# Substitutions in a minibinder for archaeal SRP19

The target is the signal recognition particle 19 kDa protein (SRP19) from Archaea.

Target sequence: MRDHSKWVIWPEYLDARRSRKEGRRVPLNLAIPKPTIKEIIKSAKMLDLNPVYVEDKKYPKNWWASKGLVLVDKKASKEKILKMIAQKIRELRST

Starting binder sequence: SDNEYKAVLRNLLSSKKDAREFKKAFEIVYKEAKEKGLSNDEVFEKLKELLPGMSDQFFEILRVVLSNLSLDMILEVVEEVDKAFQ

Predicted structure:
Amino acid sequence: MRDHSKWVIWPEYLDARRSRKEGRRVPLNLAIPKPTIKEIIKSAKMLDLNPVYVEDKKYPKNWWASKGLVLVDKKASKEKILKMIAQKIRELRST
Amino acid sequence: SDNEYKAVLRNLLSSKKDAREFKKAFEIVYKEAKEKGLSNDEVFEKLKELLPGMSDQFFEILRVVLSNLSLDMILEVVEEVDKAFQ
């Protein structure tokens, strides 16, 4: 079977403002405060992970909220991918 | 985990129109898959035939969902979403 699977990347996985219990999945020294979907997509593209943005289409009562996630190729373990994306965002913010 | 991909599916079906159209198509394909043991590729192609109005991105995401959730898990989310829109 052809594997079309991708990892699910939520911004909170990378967020320095969150504890691990609150959803962070990278070490604090690699995390970034307030990572954005745009940064995750740009970083994943630079890492050749073929990102796909999945917006949170609003139910009728949630028009004011836009939460999303990014799907990325399973080119390595999820832990390694998360660290690579976090590090790339840190690099982007430094330039 | 299954919960992450269920969230992907919920997001894919977050408009009332898409959720209703997908439910109709999925129930048809689910019944056939249960009777005949269809592969994931066969389920995908049948859903694509029944959903000609959906975007290419919709189907790209749907293929990820089908690769990571069982048909029973997909049905559970479809029913959950349908109930939420009632």
């Amino acid at each position: 079977m052809r594997d079309h699977s991708k990892w699910v990347i939520w911004p909170e996985y990378l967020d320095a403002r969150r504890s691990r219990k609150e959803g962070r999945r990278v070490p604090l020294n690699l995390a970034i405060p307030k990572p954005t979907i745009k940064e995750i997509i740009k970083s994943a593209k630079m890492l050749d992970l073929n990102p796909v943005y999945v917006e949170d289409k609003k139910y009728p009562k949630n028009w004011w909220a836009s939460k999303g996630l990014v799907l990325v190729d399973k080119k390595a373990s999820k832990e390694k991918i998360l660290k690579m994306i976090a590090q790339k965002i840190r690099e982007l913010r430094s330039t | 985990s299954d919960n992450e991909y269920k969230a992907v599916l919920r997001n894919l079906l977050s408009s009332k129109k898409d959720a209703r159209e997908f439910k109709k198509a999925f129930e048809i394909v689910y019944k056939e898959a249960k009777e005949k043991g269809l592969s994931n590729d066969e389920v995908f192609e049948k859903l694509k035939e029944l959903l000609p109005g959906m975007s290419d991105q919709f189907f790209e995401i749907l293929r990820v969902v089908l690769s990571n959730l069982s048909l029973d898990m997909i049905l559970e989310v479809v029913e959950e979403v349908d109930k939420a829109f009632q």

Every structure and every change in binding described here is a computational prediction, unconfirmed by experiment.

## N to M at position 68

The binder's N68, on helix 4, only grazes the target's S5 and K74. What does a longer, nonpolar M do here?

The substitution is predicted to be neutral, and the starting design remains the current lead. M68 rests against S5, a contact that apparently adds little.

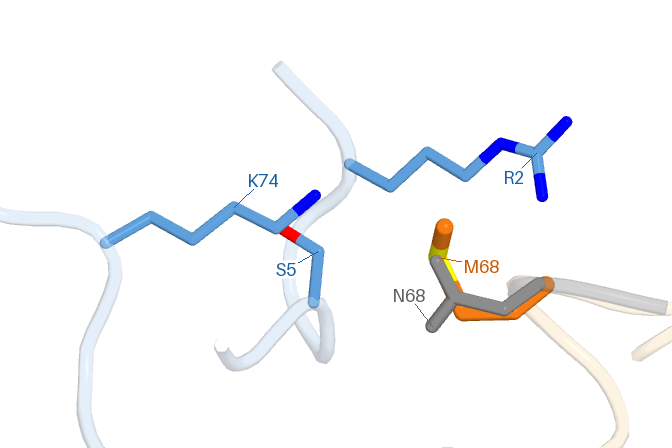
N to M at position 68 near the target's R2, S5 and K74, with the old side chain gray, the new one orange and target residues blue. Each close-up shows one of several predicted models, with close polar atoms joined by dashes; the text counts only contacts that most of the models share.

## E to F at position 60

Also on helix 4, E60 lies against the target's V52. How does an aromatic ring fare beside that valine?

It ranks worse and is dropped. F60 reaches the target's K6 as well as V52, and the binder's N11 gains a hydrogen bond to the backbone of target E55. However, the binder's A7 loses target W10 and its V64 loses target L71, so the ring may shift the binder at the expense of nonpolar packing.

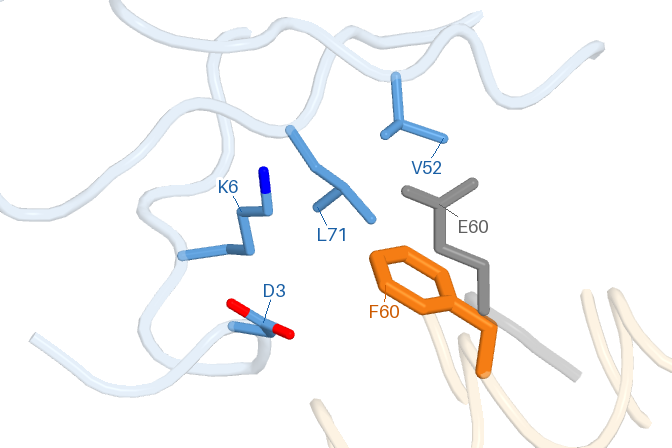
E to F at position 60, with the target's K6, V52 and L71.

## E to L at position 4 and N to Q at position 11

On helix 1, E4 touches the target's V8, hydrogen-bonds to Y13 and forms salt bridges with R25 and K78. The binder's N11 sits against target D56. What follows from making the first nonpolar and the second longer?

Predicted binding is far weaker, with no reliable placement of the binder, and the pair is discarded. Leucine cannot make E4's polar bonds, a plausible cause, although the two effects are not separated.

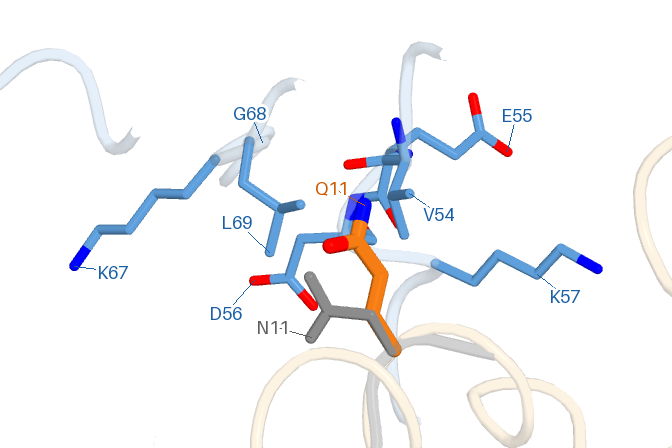
N to Q at position 11, overlaid on the earlier pose near the target's V54, D56 and L69.

## S to L at position 67

S67, on helix 4, just brushes the target's H4 and S5. What happens with a larger, hydrophobic side chain?

The variant is predicted to bind more tightly and becomes the current lead. L67 packs against H4, probably covering surface that serine is too short to reach. Elsewhere, the binder's N11 gains contact with target E55, while its Q57 loses a hydrogen bond to the backbone of target Y53.

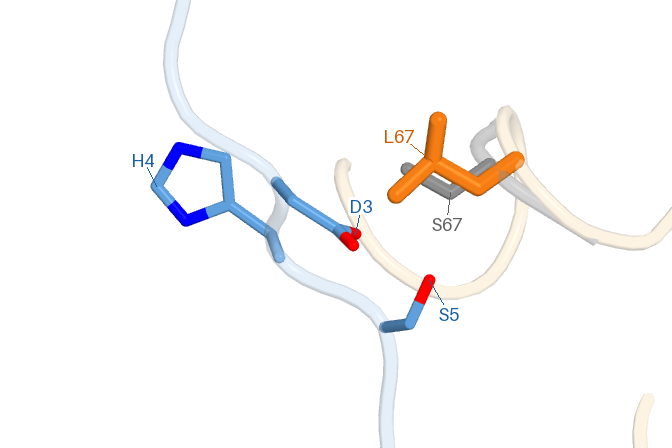
S to L at position 67, with the target's D3, H4 and S5.

## N to M at position 68, revisited

With L67 next door, the binder's N68 makes only glancing contact with the target's K74. How does methionine behave in this setting?

Now it is predicted to be severely deleterious, leaving no dependable pose, and N68 stays. The contacts do not explain why. The same substitution is neutral beside S67, so its computed effect depends on its neighbor.

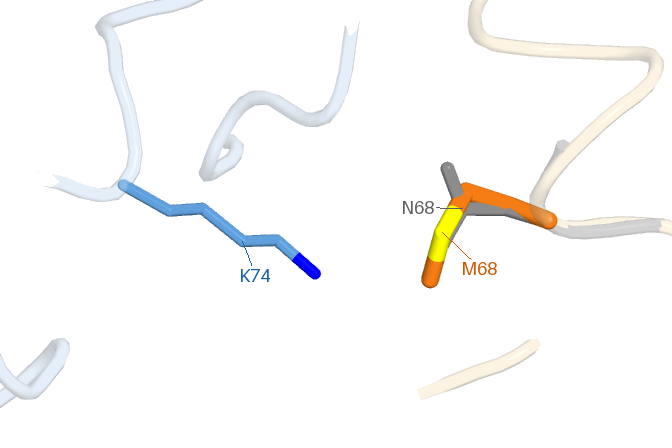
N to M at position 68, laid onto the earlier pose beside the target's K74.

## S to D at position 14 and V to L at position 64

The binder's S14, on helix 1, touches the target's D56 and K57 and hydrogen-bonds to the K57 backbone. V64, on helix 4, packs against target K6 and L71. What comes of a new charge and a little more bulk?

The pair ranks far worse, with no trustworthy pose, and is set aside. D14 might be repelled by the target's D56, or L64 might crowd its site.

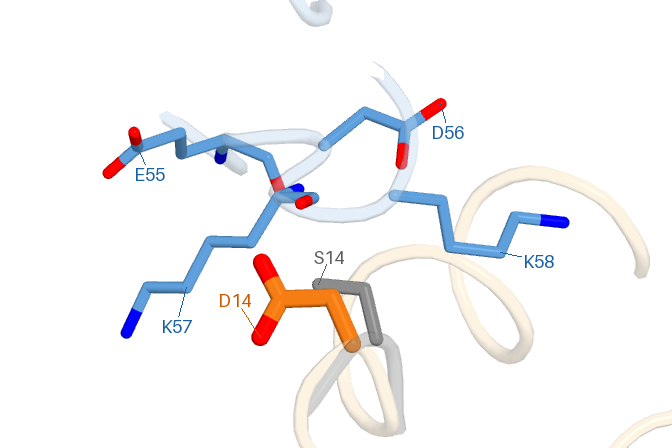
S to D at position 14, overlaid on the earlier pose with the target's E55, D56 and K57.

## L to E at position 12 and S to D at position 14

The binder's L12 skims the target's V54, while S14 holds the K57 backbone beside D56. How do two new acids on helix 1 fare?

They are predicted to be highly damaging, and neither is kept. The binder's position becomes uncertain. Suspicion falls on D14, shared with the previous step, but swapping leucine for a charge could also disturb the binder's own fold.

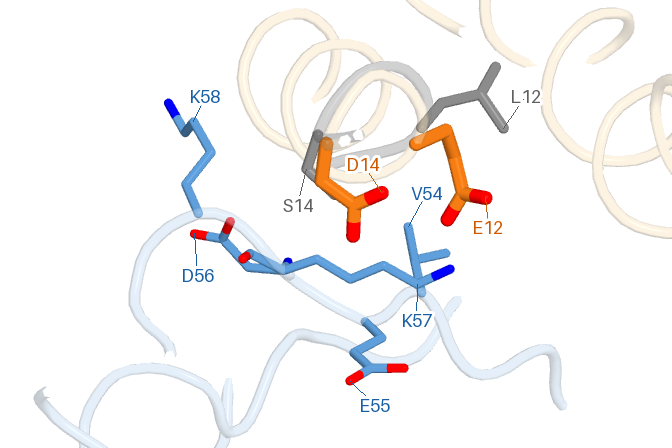
L to E at position 12 and S to D at position 14, laid onto the earlier pose near the target's V54, D56 and K57.

## E to A at position 4

Alanine removes the carboxylate through which the binder's E4 engages the target's Y13, R25 and K78, and shortens the stem that touches V8. How much does this one side chain matter?

Predicted binding is far weaker, no convincing pose emerges, and E4 stays. This step isolates position 4, suggesting that its hydrogen bond and salt bridges anchor helix 1.

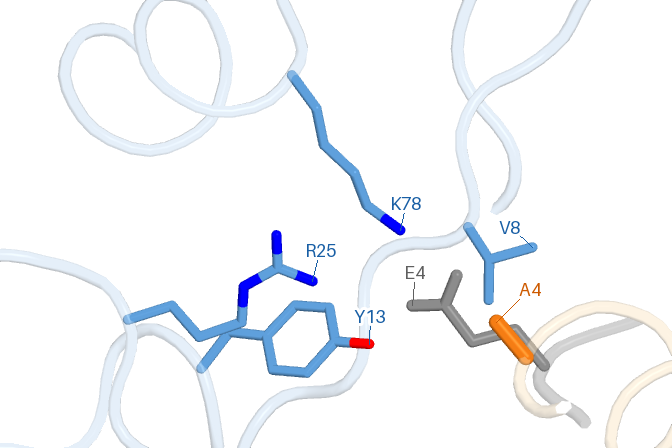
E to A at position 4, with the target's V8, Y13, R25 and K78.

## N to M at position 11 and D to E at position 41

In the current lead, N11 hydrogen-bonds to the backbone of the target's V54 and touches V54, E55 and D56. D41, on helix 3, has no lasting target contact. What is the result of changing both?

The pair is predicted to be advantageous, and both substitutions enter the current lead. M11 gives up the hydrogen bond but keeps those neighbors and extends to the target's W10, G68 and L69. The binder's L67 also gains target S5. E41 stays off the interface, so filling a largely hydrophobic patch is the likelier explanation, though neither substitution is tested alone.

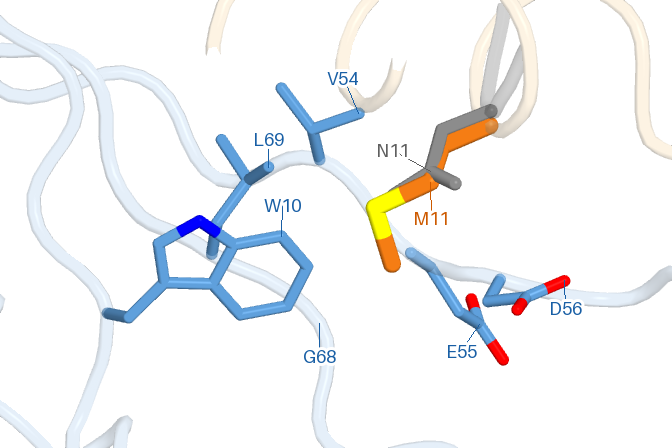
N to M at position 11, with the target's W10, V54, D56, G68 and L69.

## E to Q at position 60

Glutamine keeps the shape of the binder's E60, which lies against the target's V52, but removes its charge. Does that matter?

The substitution is predicted to be tolerated, without a gain, so E60 remains. Q60 still touches V52. Elsewhere, the binder's S15 and D18 engage target K57 and its L67 reaches D3, while its S14 loses K58. Size seems to count for more than charge at position 60.

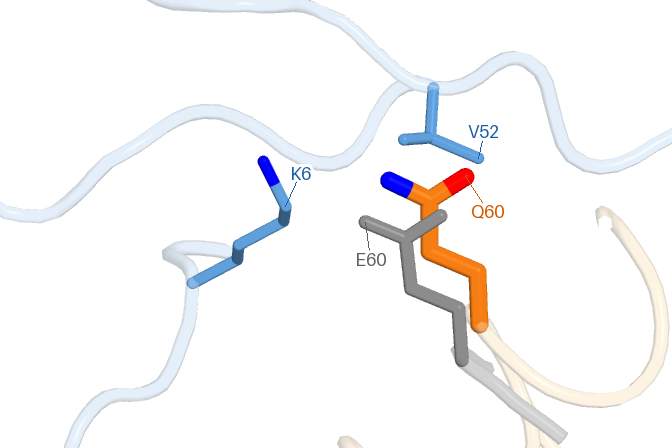
E to Q at position 60, with the target's K6 and V52.

## M to L at position 11

The binder's M11 contacts the target's W10, V54, E55, D56, G68 and L69. How does a shorter, branched side chain compare?

Leucine ranks better and joins the current lead. It keeps all those contacts except E55. The contacts alone do not explain the gain, but leucine may fit the patch more snugly, with less flexibility to give up on binding.

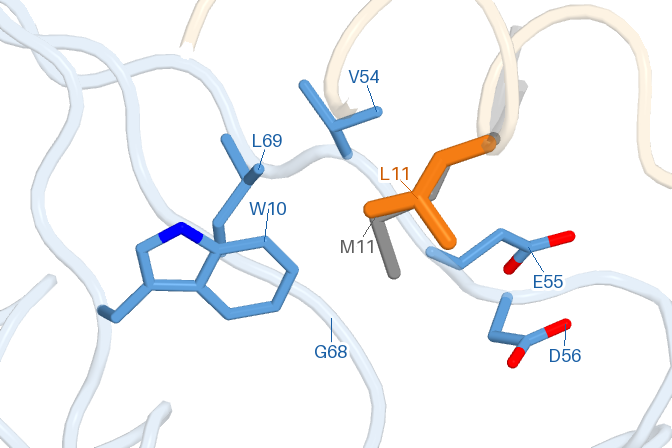
M to L at position 11, with the target's W10, V54, E55 and L69.

## L to I at position 67

The binder's L67 now rests on the target's S5. Does it matter where the side chain branches?

Predicted binding is about the same, and L67 is retained. I67 touches both H4 and S5, suggesting that this site accepts nonpolar bulk in either shape.

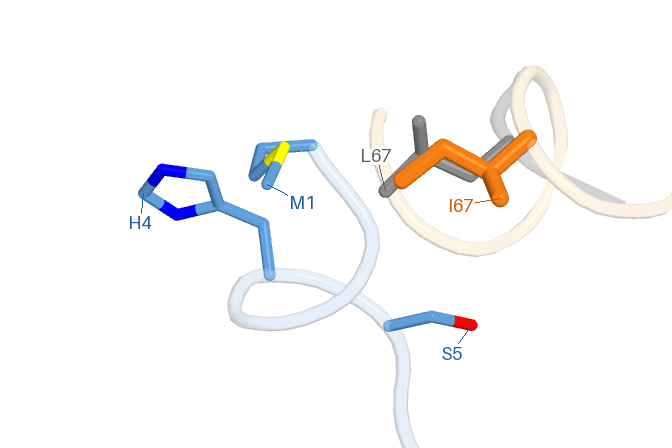
L to I at position 67, with the target's M1, H4 and S5.

## L to E at position 67

Glutamate offers polar bonds in place of L67's packing against the target's S5. Which chemistry suits the site?

E67 is predicted to bind more weakly, so leucine stays. The glutamate touches the target's H4 and hydrogen-bonds to it and to the S5 backbone, and the binder's R63 also meets H4. But the binder's N68 loses a hydrogen bond it has been making to S5. The new bonds may not repay that loss and the cost of taking a charge out of water.

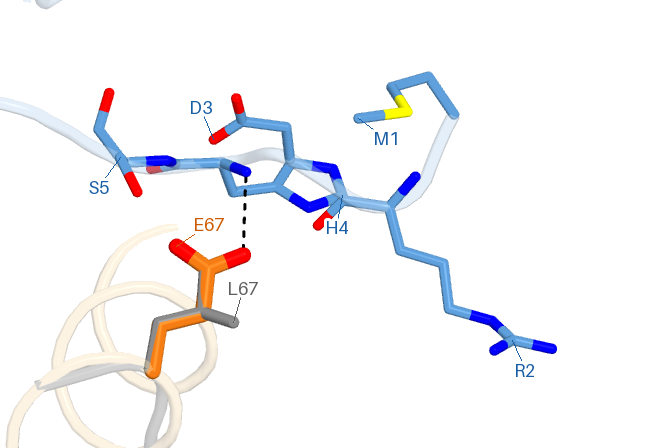
L to E at position 67, with the target's D3, H4 and S5.

## Y to N at position 5

On helix 1, Y5 packs against the target's V8 and hydrogen-bonds to the K6 backbone. What does a smaller polar residue do in its place?

It is predicted to be deleterious and is not carried forward. N5 loses the hydrogen bond and scarcely reaches V8. Helix 4 changes too: the binder's I61 loses target L71, its L67 and N68 lose S5, and its R63 and L67 meet H4. Tyrosine's reach probably helps seat both helices.

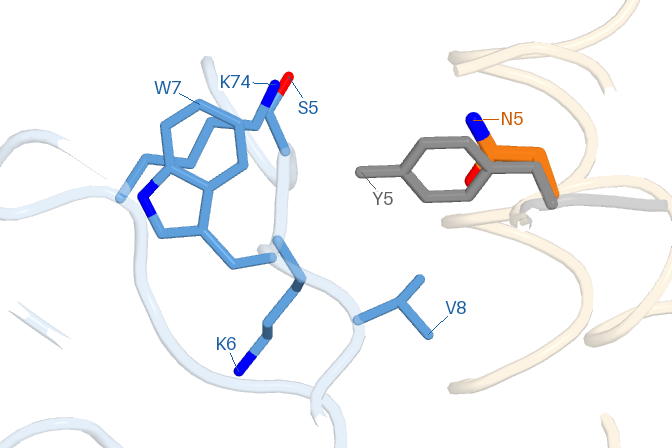
Y to N at position 5, with the target's K6, W7 and V8.

## E to W at position 4 and S to D at position 14

In the current lead, E4 engages the target's V8, Y13 and K78, and S14 hydrogen-bonds to the K57 backbone. What if helix 1 trades its acid at one site for an acid at the other?

The variant ranks far worse, cannot be placed with confidence, and is dropped. Losing E4 could be enough, given the alanine result, so this says little about D14 itself.

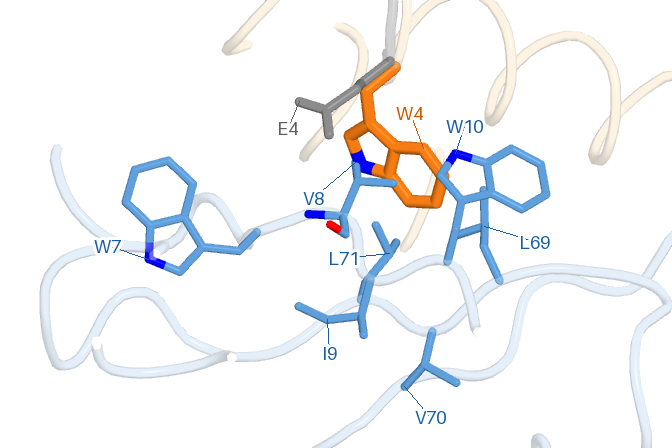
E to W at position 4, overlaid on the earlier pose near the target's V8, W10 and L69.

## D to A at position 18

D18, on helix 2, forms a salt bridge with the target's K57. What is that bridge worth?

Removing it is predicted to be neutral, and the current lead keeps D18. A18 has no persistent target contact. The bridge probably lies at the rim of the interface, where water competes for both charges.

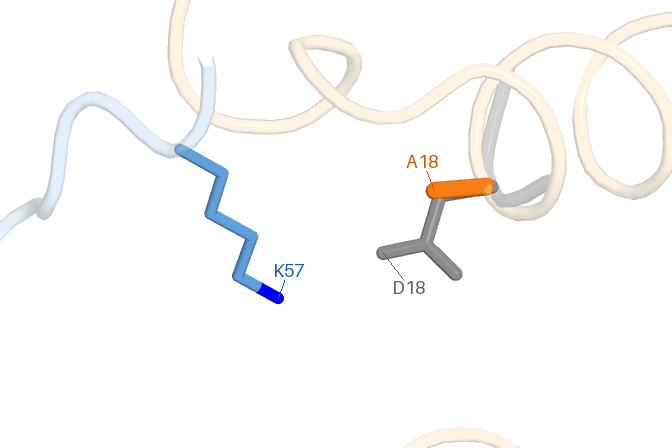
D to A at position 18, with the target's K57.

## S to E at position 14 and V to Y at position 64

The binder's S14 bonds to the target's K57 backbone, and its V64 sits against K6 and L71. How do larger side chains at both sites fare?

Predicted binding is much weaker, and neither is adopted. E14 keeps the backbone bond and packs against K57, but brings its charge close to the target's D56. Y64 adds target H4 and S5, while the binder's V8, L11 and I61 lose target V8, G68 and L71, respectively. Repulsion, a ring wedging the surfaces apart, or both could be responsible.

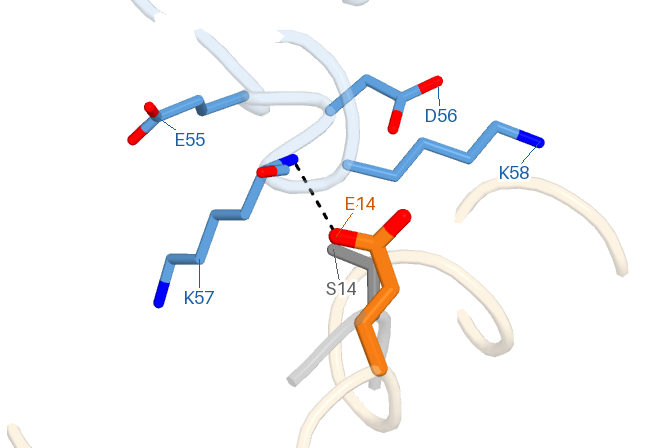
S to E at position 14, with the target's E55, D56 and K57.

## L to M at position 11 and S to T at position 15

The binder's L11 fits among the target's W10, V54, D56, G68 and L69, and S15, in a loop, touches K57. What follows from restoring methionine and adding a methyl group nearby?

The pair ranks worse, leaving the current lead unchanged. M11 regains the target's E55, and T15 still touches K57. The result agrees with the earlier preference for leucine, though threonine's share is unknown.

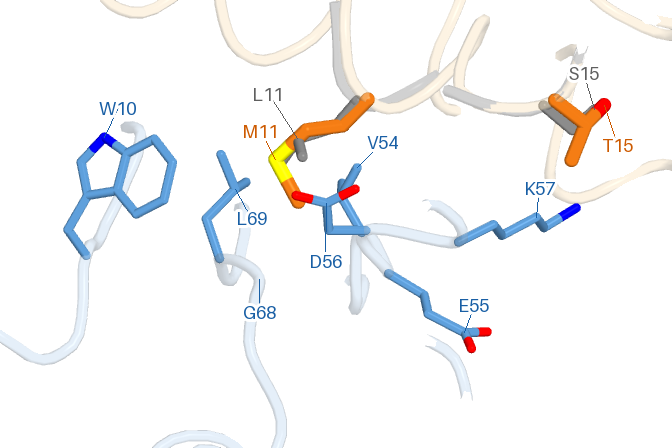
L to M at position 11 and S to T at position 15, with the target's W10, V54, K57 and L69.

## What this target wants from a binder

The best design carries N to L at position 11, D to E at position 41 and S to L at position 67. It ranks far better than the start, and its interface is predicted with confidence.

Final binder sequence: SDNEYKAVLRLLLSSKKDAREFKKAFEIVYKEAKEKGLSNEEVFEKLKELLPGMSDQFFEILRVVLLNLSLDMILEVVEEVDKAFQ

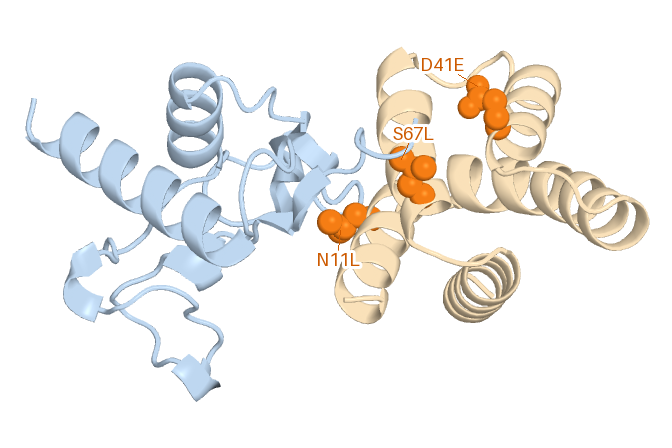
The final complex, with the target pale blue, the binder pale orange and side chains that differ from the start as orange spheres.

On the binder's helix 1, the predictions favor glutamate at position 4 for the target's Y13 and K78, and tyrosine at position 5 for its V8 and K6 backbone. Position 11 does best with leucine, filling the patch around target W10, V54 and L69. The binder's V8 adds nonpolar packing, though it is never varied.

On helix 4, the binder's I61, also unvaried, and V64 cover the target's V52, V54, K6 and L71. Position 60 accepts E or Q. Position 67 favors L or I against the target's N-terminal loop, with N68 alongside. The D18 salt bridge appears dispensable, and E41 has no demonstrated role.

The predictions argue against replacing E4, shrinking Y5, or using F at position 60, E at position 67, or M at position 68 beside L67. Acids at position 14 and larger residues at position 64 are also suspect, although they are only tried alongside other substitutions. Throughout, a new contact is best judged together with the contacts it displaces.